# Reading the interface between a minibinder and a MarR family regulator

The target is a MarR family transcriptional regulator from Gammaproteobacteria, or possibly one domain of it.

Target sequence: MPIATKRIYQAVSKQDGTRILLDRIWPRGIKKADAQIDLWPKDLTPSTELRKWFHEDTERHWPEFQQRYRQELQQHLDVVEEIRQLAQKGPITLLTAAENEQHNHLQVFKQLLEHPGK

The binder is a helical minibinder of 72 residues.

Starting sequence: VQHLRRRIAAALDTERKLDRARIFNFLIVADSRSSGRQKRQARLRLVEIARMEDVAEAEEDNARAQLARALQ

The target site includes a loop from Asp38 to Pro41, the helical residues Lys32, Lys42 and Asp43, and a helical stretch from Asp78 to Lys89.

Every structure and binding outcome here is computed rather than measured. Each variant is made from the incumbent, the best design so far, and compared with it. All edits are to the binder.

## Tyrosine in place of Asp31

Problem: The binder's loop residue Asp31 lies against target Lys89 and forms a salt bridge with it. Claim: tyrosine here makes a better binder than the starting design. Agree or disagree?

Solution: Disagree; it is predicted to bind far worse, and the starting design stays. No reliable bound arrangement emerges. A bulky, neutral ring may be a poor substitute for a small acid beside lysine.

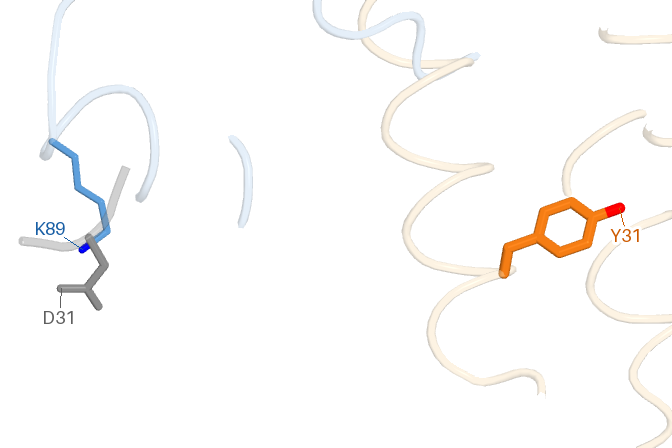
Tyrosine (orange) in place of Asp31 (gray), overlaid on the earlier pose, with target Lys89 (blue). Only one of the repeated predictions is pictured each time, with dashes for its possible hydrogen bonds; a bond that most other predictions lack is treated as absent in the text.

## Alanine in place of Phe26, leucine in place of Glu57

Problem: Phe26 touches target Thr18, Asp38 and Leu39, while Glu57 forms salt bridges with target Lys32 and Lys42. Is the variant with alanine and leucine, respectively, predicted to bind more strongly?

Solution: Yes, much stronger binding is predicted, and it becomes the incumbent. Ala26 meets target Leu86, and Leu57 rests on target Trp40. Relief of crowding or new hydrophobic contact could be responsible, but neither edit is tested alone.

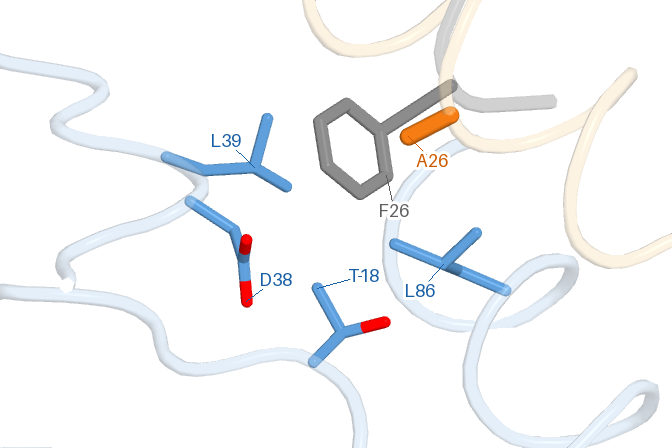
Alanine in place of Phe26, with target Thr18, Asp38, Leu39 and Leu86.

## Leucine in place of Arg22, glutamine in place of Asp31

Problem: Arg22 hydrogen-bonds to the backbone of target Asp38, and Asp31 pairs with target Lys89. Evaluate how leucine at 22 and glutamine at 31 affect this binder.

Solution: The variant is predicted to underperform the incumbent by far and is dropped. Leu22 only grazes target Asp38 and Leu39, and Gln31 scarcely reaches target Lys89. Binder Leu27 also trades target Lys89 for Glu82. Either lost polar interaction could matter.

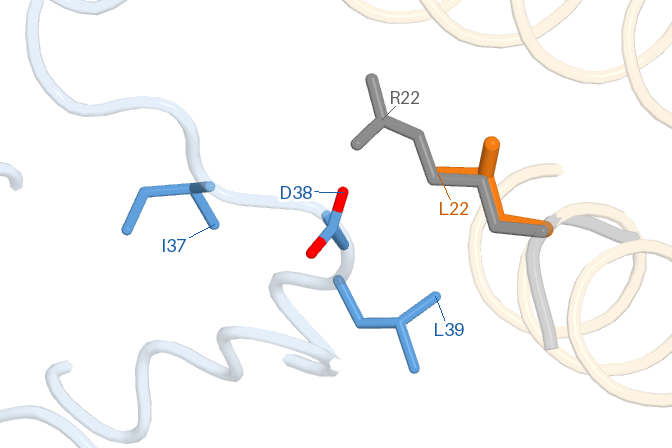
Leucine in place of Arg22, with target Ile37, Asp38 and Leu39.

## Lysine in place of Arg22

Problem: Would lysine in place of Arg22, which bonds to the backbone of target Asp38, help or hurt the interaction?

Solution: Hurt, according to the prediction, so arginine stays. Lys22 touches target Leu39 but misses the backbone bond, suggesting that positive charge alone is insufficient.

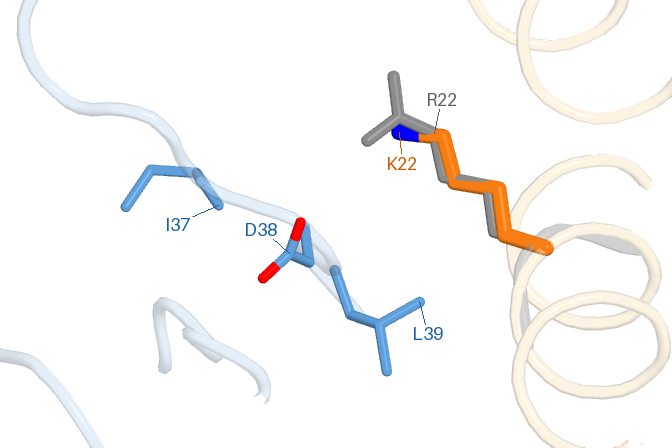
Lysine in place of Arg22, with target Ile37, Asp38 and Leu39.

## Asparagine in place of Arg16

Problem: Arg16 lies against target Asp43 in a salt bridge. Claim: asparagine here makes a better binder than the incumbent. Agree or disagree?

Solution: Disagree; predicted binding is far worse, and the edit is dropped. Asn16 still touches target Asp43 and hydrogen-bonds to it, but binder Ile23, Ala26 and Asp31 lose packing against target Ile83, Leu86 and Lys89, respectively. The shorter side chain may shift the helix, though the contacts do not settle the cause.

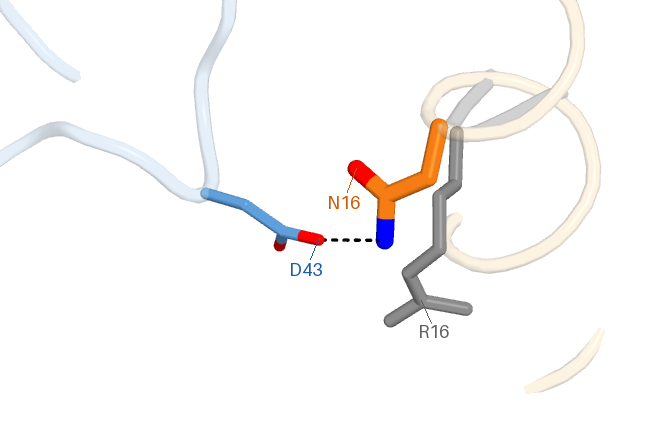
Asparagine in place of Arg16, with target Asp43.

## Aspartate in place of Glu60

Problem: Glu60, in the binder's second helix, has no lasting target contact. Is the aspartate variant predicted to bind more strongly?

Solution: No, weaker binding is predicted, so glutamate stays. Asp60 also lacks a stable partner, leaving the result unexplained by contacts. Aspartate's lower helix propensity is one possibility.

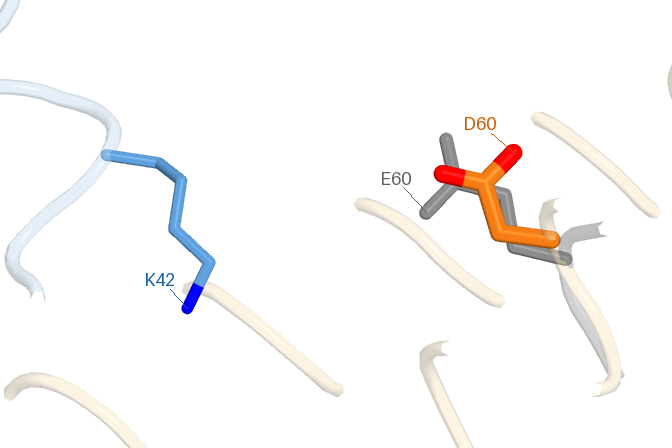
Aspartate in place of Glu60, with target Lys42.

## Valine in place of Asp19

Problem: Asp19 rests on target Pro41 and hydrogen-bonds to the backbone of target Lys42. Evaluate how valine here affects this binder.

Solution: It is expected to outperform the incumbent and is carried forward. Val19 keeps the proline contact, where a nonpolar side chain plausibly fits better than a charge. Binder Arg20, Arg22 and Ile23 gain packing against target Glu82, Asp38 and Leu86, respectively, while binder Ile23, Ala26 and Asp31 lose it against target Ile83, Leu86 and Lys89.

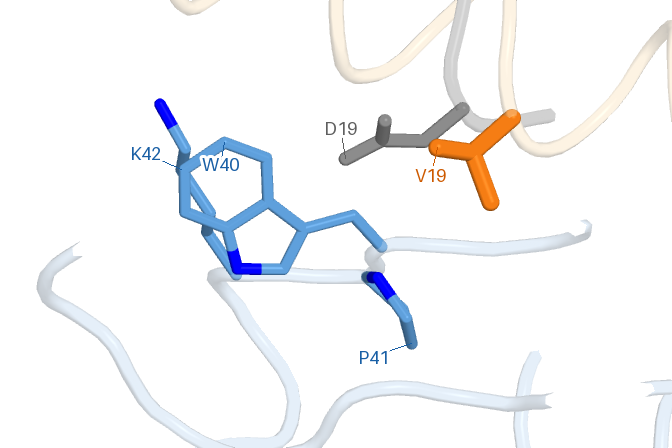
Valine in place of Asp19, with target Trp40, Pro41 and Lys42.

## Aspartate in place of both Ile23 and Ala30

Problem: Ile23 sits among target Leu39, Glu82 and Leu86, and Ala30 touches target Lys89. Would aspartate at both positions help or hurt?

Solution: Hurt, and badly, in the prediction; neither edit is kept. The binder cannot be placed with confidence. A charge at 23 would probably be unwelcome between leucines and beside an acid, although Asp30 may share the blame.

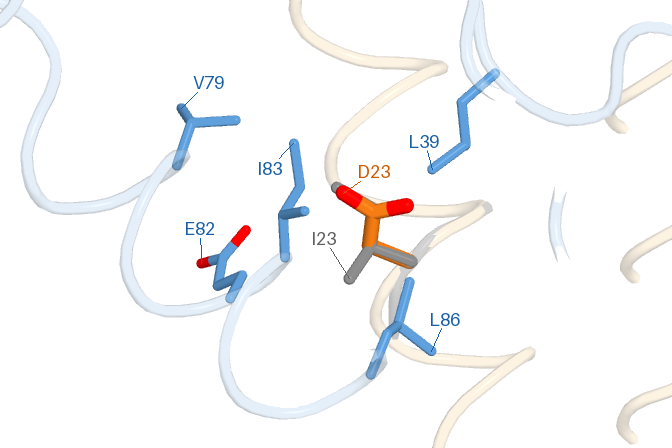
Aspartate in place of Ile23, overlaid on the earlier pose, with target Leu39, Val79, Glu82, Ile83 and Leu86.

## Histidine in place of Arg16

Problem: Arg16 still forms its salt bridge with target Asp43. Claim: the histidine variant is a better binder than the incumbent. Agree or disagree?

Solution: Disagree; predicted binding is about equal, so arginine stays. His16 touches and hydrogen-bonds to target Asp43. Binder Arg20 shifts its packing from target Glu82 to Asp78, and binder Arg22 and Leu27 lose some packing. The salt bridge seems dispensable. Asparagine makes similar local contacts yet fares far worse, perhaps because it is smaller or is tested alongside binder Asp19.

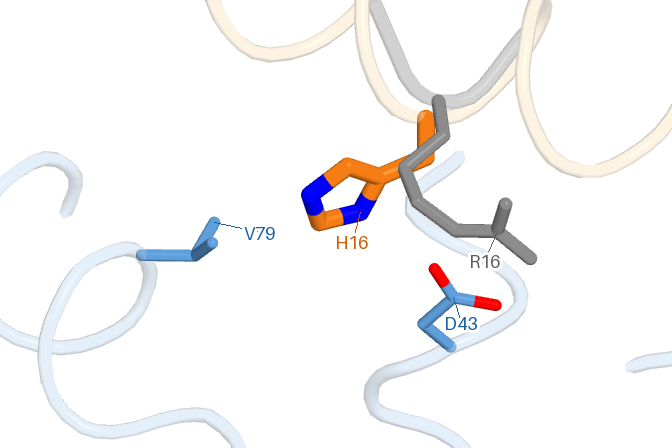
Histidine in place of Arg16, with target Asp43 and Val79.

## Glutamate in place of Leu27

Problem: Leu27 nestles against target Gln85, Leu86 and Lys89. Is the glutamate variant predicted to bind more strongly?

Solution: No, far weaker binding is predicted, and leucine stays. No dependable model of the complex results. Despite the nearby lysine, this patch probably needs nonpolar contact more than an opposite charge.

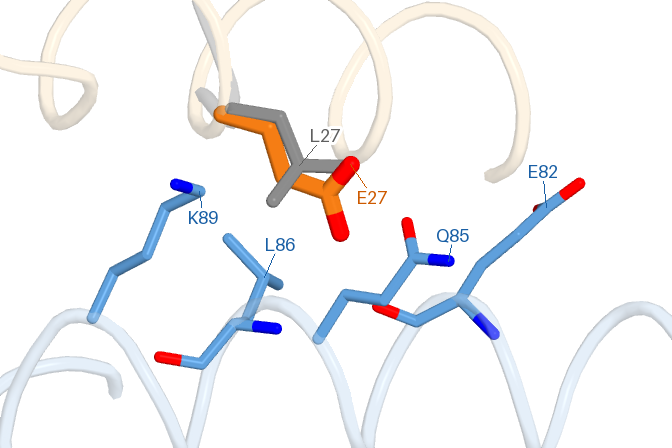
Glutamate in place of Leu27, overlaid on the earlier pose, with target Glu82, Gln85, Leu86 and Lys89.

## Glutamine in place of Ile23, alanine in place of Glu60

Problem: Ile23 contacts target Leu39, Glu82 and Leu86, and Glu60 now forms a salt bridge with target Lys42. Evaluate how glutamine at 23 and alanine at 60 affect this binder.

Solution: The variant is predicted to fall far short of the incumbent and is dropped. Its placement on the target is uncertain. Burying a polar amide, removing the salt bridge, or both could account for this.

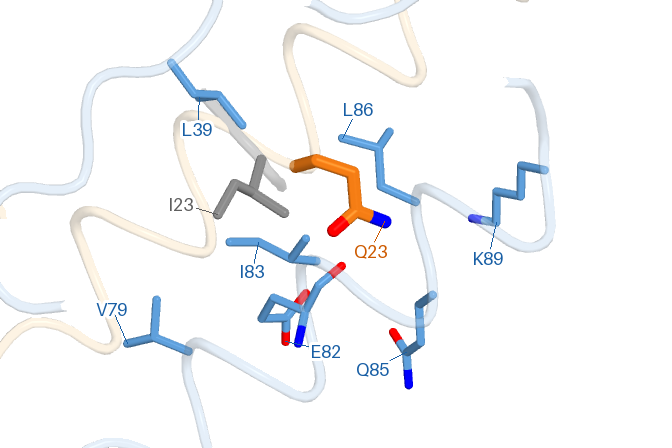
Glutamine in place of Ile23, with target residues including Leu39, Glu82, Ile83 and Leu86.

## Leucine in place of Val19

Problem: Val19 touches target Pro41. Would leucine here help or hurt?

Solution: Neither, really; computed binding is similar, so valine stays. Leu19 reaches target Leu39 as well as Pro41. The position seems to tolerate a somewhat larger nonpolar group without rewarding it.

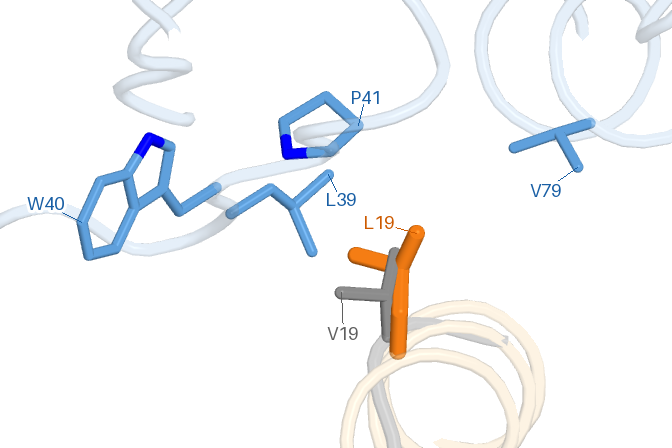
Leucine in place of Val19, with target Leu39, Trp40, Pro41 and Val79.

## Tryptophan in place of Val19, leucine in place of Arg22

Problem: Val19 meets target Pro41, while Arg22 touches target Asp38 and Leu39 and bonds to the former's backbone. Claim: tryptophan at 19 with leucine at 22 makes a better binder. Agree or disagree?

Solution: Disagree; it is modelled as binding far worse, and the incumbent stands. Trp19 spreads across target Leu39, Pro41, Leu44, Val79 and Ile83. Leu22 retains only target Leu39, and binder Arg20 loses packing against target Glu82. The ring may crowd the interface, or the missing backbone bond may outweigh the added contact.

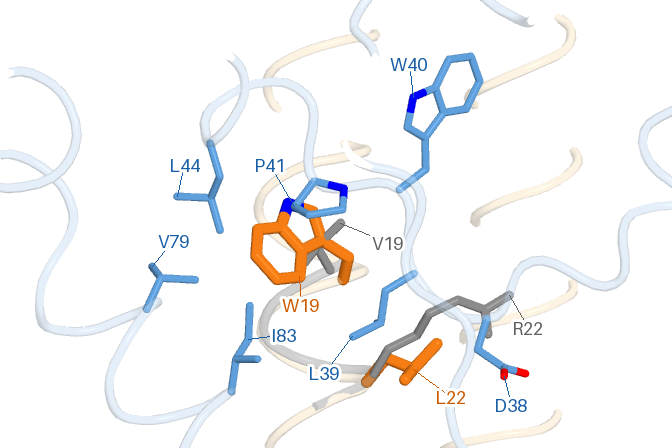
Tryptophan in place of Val19 and leucine in place of Arg22, with target residues including Asp38, Leu39, Pro41 and Ile83.

## Lysine in place of Arg22, alongside Val19

Problem: Arg22 lies against target Asp38 and Leu39, with its backbone hydrogen bond to Asp38 intact. With valine now at binder position 19, is the lysine variant predicted to bind more strongly?

Solution: Yes, stronger binding is predicted, and it becomes the incumbent. Lys22 touches target Leu39 and this time keeps the backbone bond. Binder Asp31 regains its salt bridge with target Lys89, which binder Arg33 also approaches. Val19, one helical turn from Lys22, may seat the helix so that lysine can reach, which would explain the opposite outcome alongside Asp19.

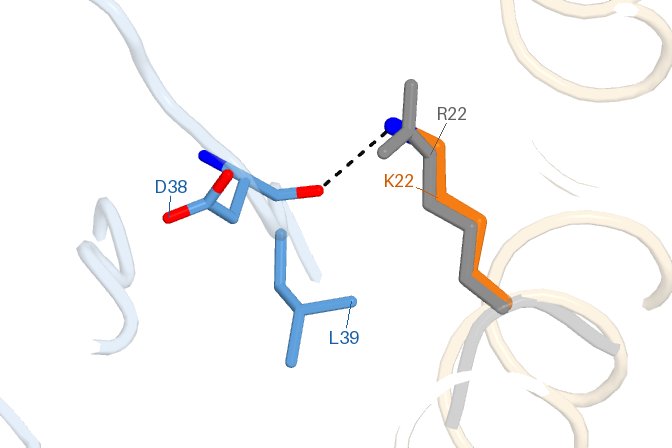
Lysine in place of Arg22, with target Asp38 and Leu39.

## Alanine in place of Val19, methionine in place of Leu27

Problem: Val19 rests on target Pro41, and Leu27 on target Gln85, Leu86 and Lys89. Evaluate how alanine at 19 and methionine at 27 affect this binder.

Solution: The variant is expected to underperform the incumbent and is dropped. Ala19 only brushes target Trp40 and Pro41, while Met27 keeps target Leu86 and Lys89 but loses Gln85. Neighbouring contacts also rearrange. A looser fit at either position is plausible.

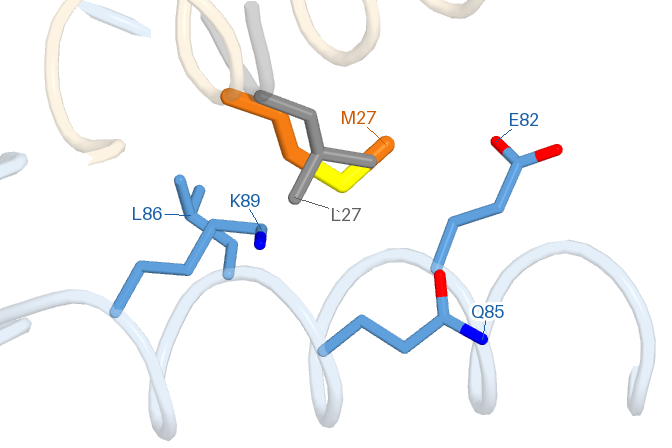
Methionine in place of Leu27, with target Glu82, Gln85, Leu86 and Lys89.

## Alanine in place of Arg33

Problem: The binder's loop residue Arg33 lies near target Lys89, another positive charge. Would alanine here help or hurt?

Solution: Neither, really; predicted binding is comparable, and arginine stays. Ala33 has no persistent target contact. Any repulsion is probably mild, perhaps screened by water.

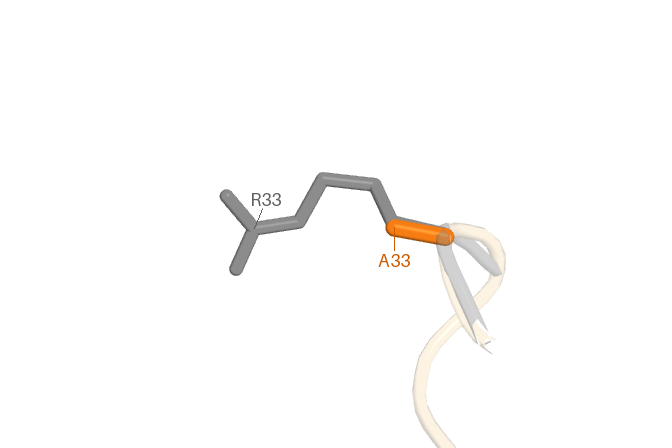
Alanine in place of Arg33, with no target residue near enough to draw.

## Glutamine in place of Leu44, asparagine in place of Asp54

Problem: Binder Leu44 has no regular target partner, while Asp54 forms a salt bridge with target Lys32. Claim: glutamine at 44 with asparagine at 54 makes a better binder. Agree or disagree?

Solution: Disagree; it is predicted to be about equal, and the incumbent stands. Neither new residue holds a target contact. The salt bridge may contribute little, unless the edits offset each other.

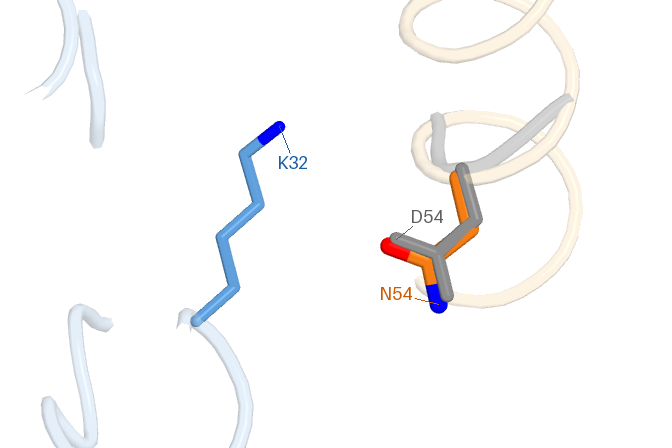
Asparagine in place of Asp54, with target Lys32.

## What this target wants from a binder

The best design has valine in place of Asp19, lysine in place of Arg22, alanine in place of Phe26 and leucine in place of Glu57. Its modelled interface is confident, and its predicted binding is far better than the starting design's.

Final sequence: VQHLRRRIAAALDTERKLVRAKIFNALIVADSRSSGRQKRQARLRLVEIARMEDVALAEEDNARAQLARALQ

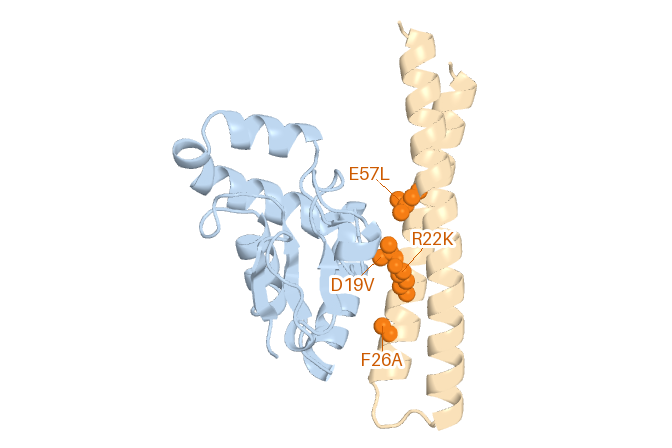
The final complex, with the target pale blue, the binder pale orange and side chains that differ from the start as orange spheres.

The binder's first helix carries most of the interface, and the predictions favor a nonpolar stripe along it: valine or leucine at 19 against target Pro41, isoleucine at 23 between target Leu39 and Leu86, and leucine at 27 beside target Leu86. They also favor a small alanine at 26 together with leucine at 57, which reaches target Trp40 from the second helix.

Around that stripe, they favor lysine or arginine at 22, provided it can hydrogen-bond to the backbone of target Asp38. Arginine or histidine at 16 suits target Asp43, and aspartate at 31 suits target Lys89. Glutamate is preferred to aspartate at 60. Binder Glu15 and Arg20 form further salt bridges, but their importance is untested.

The predictions argue against glutamate at 27, tyrosine at 31 and asparagine at 16. Polar or acidic residues at 23, leucine at 22, and very small or very large residues at 19 also look unfavorable, though that evidence comes only from paired edits.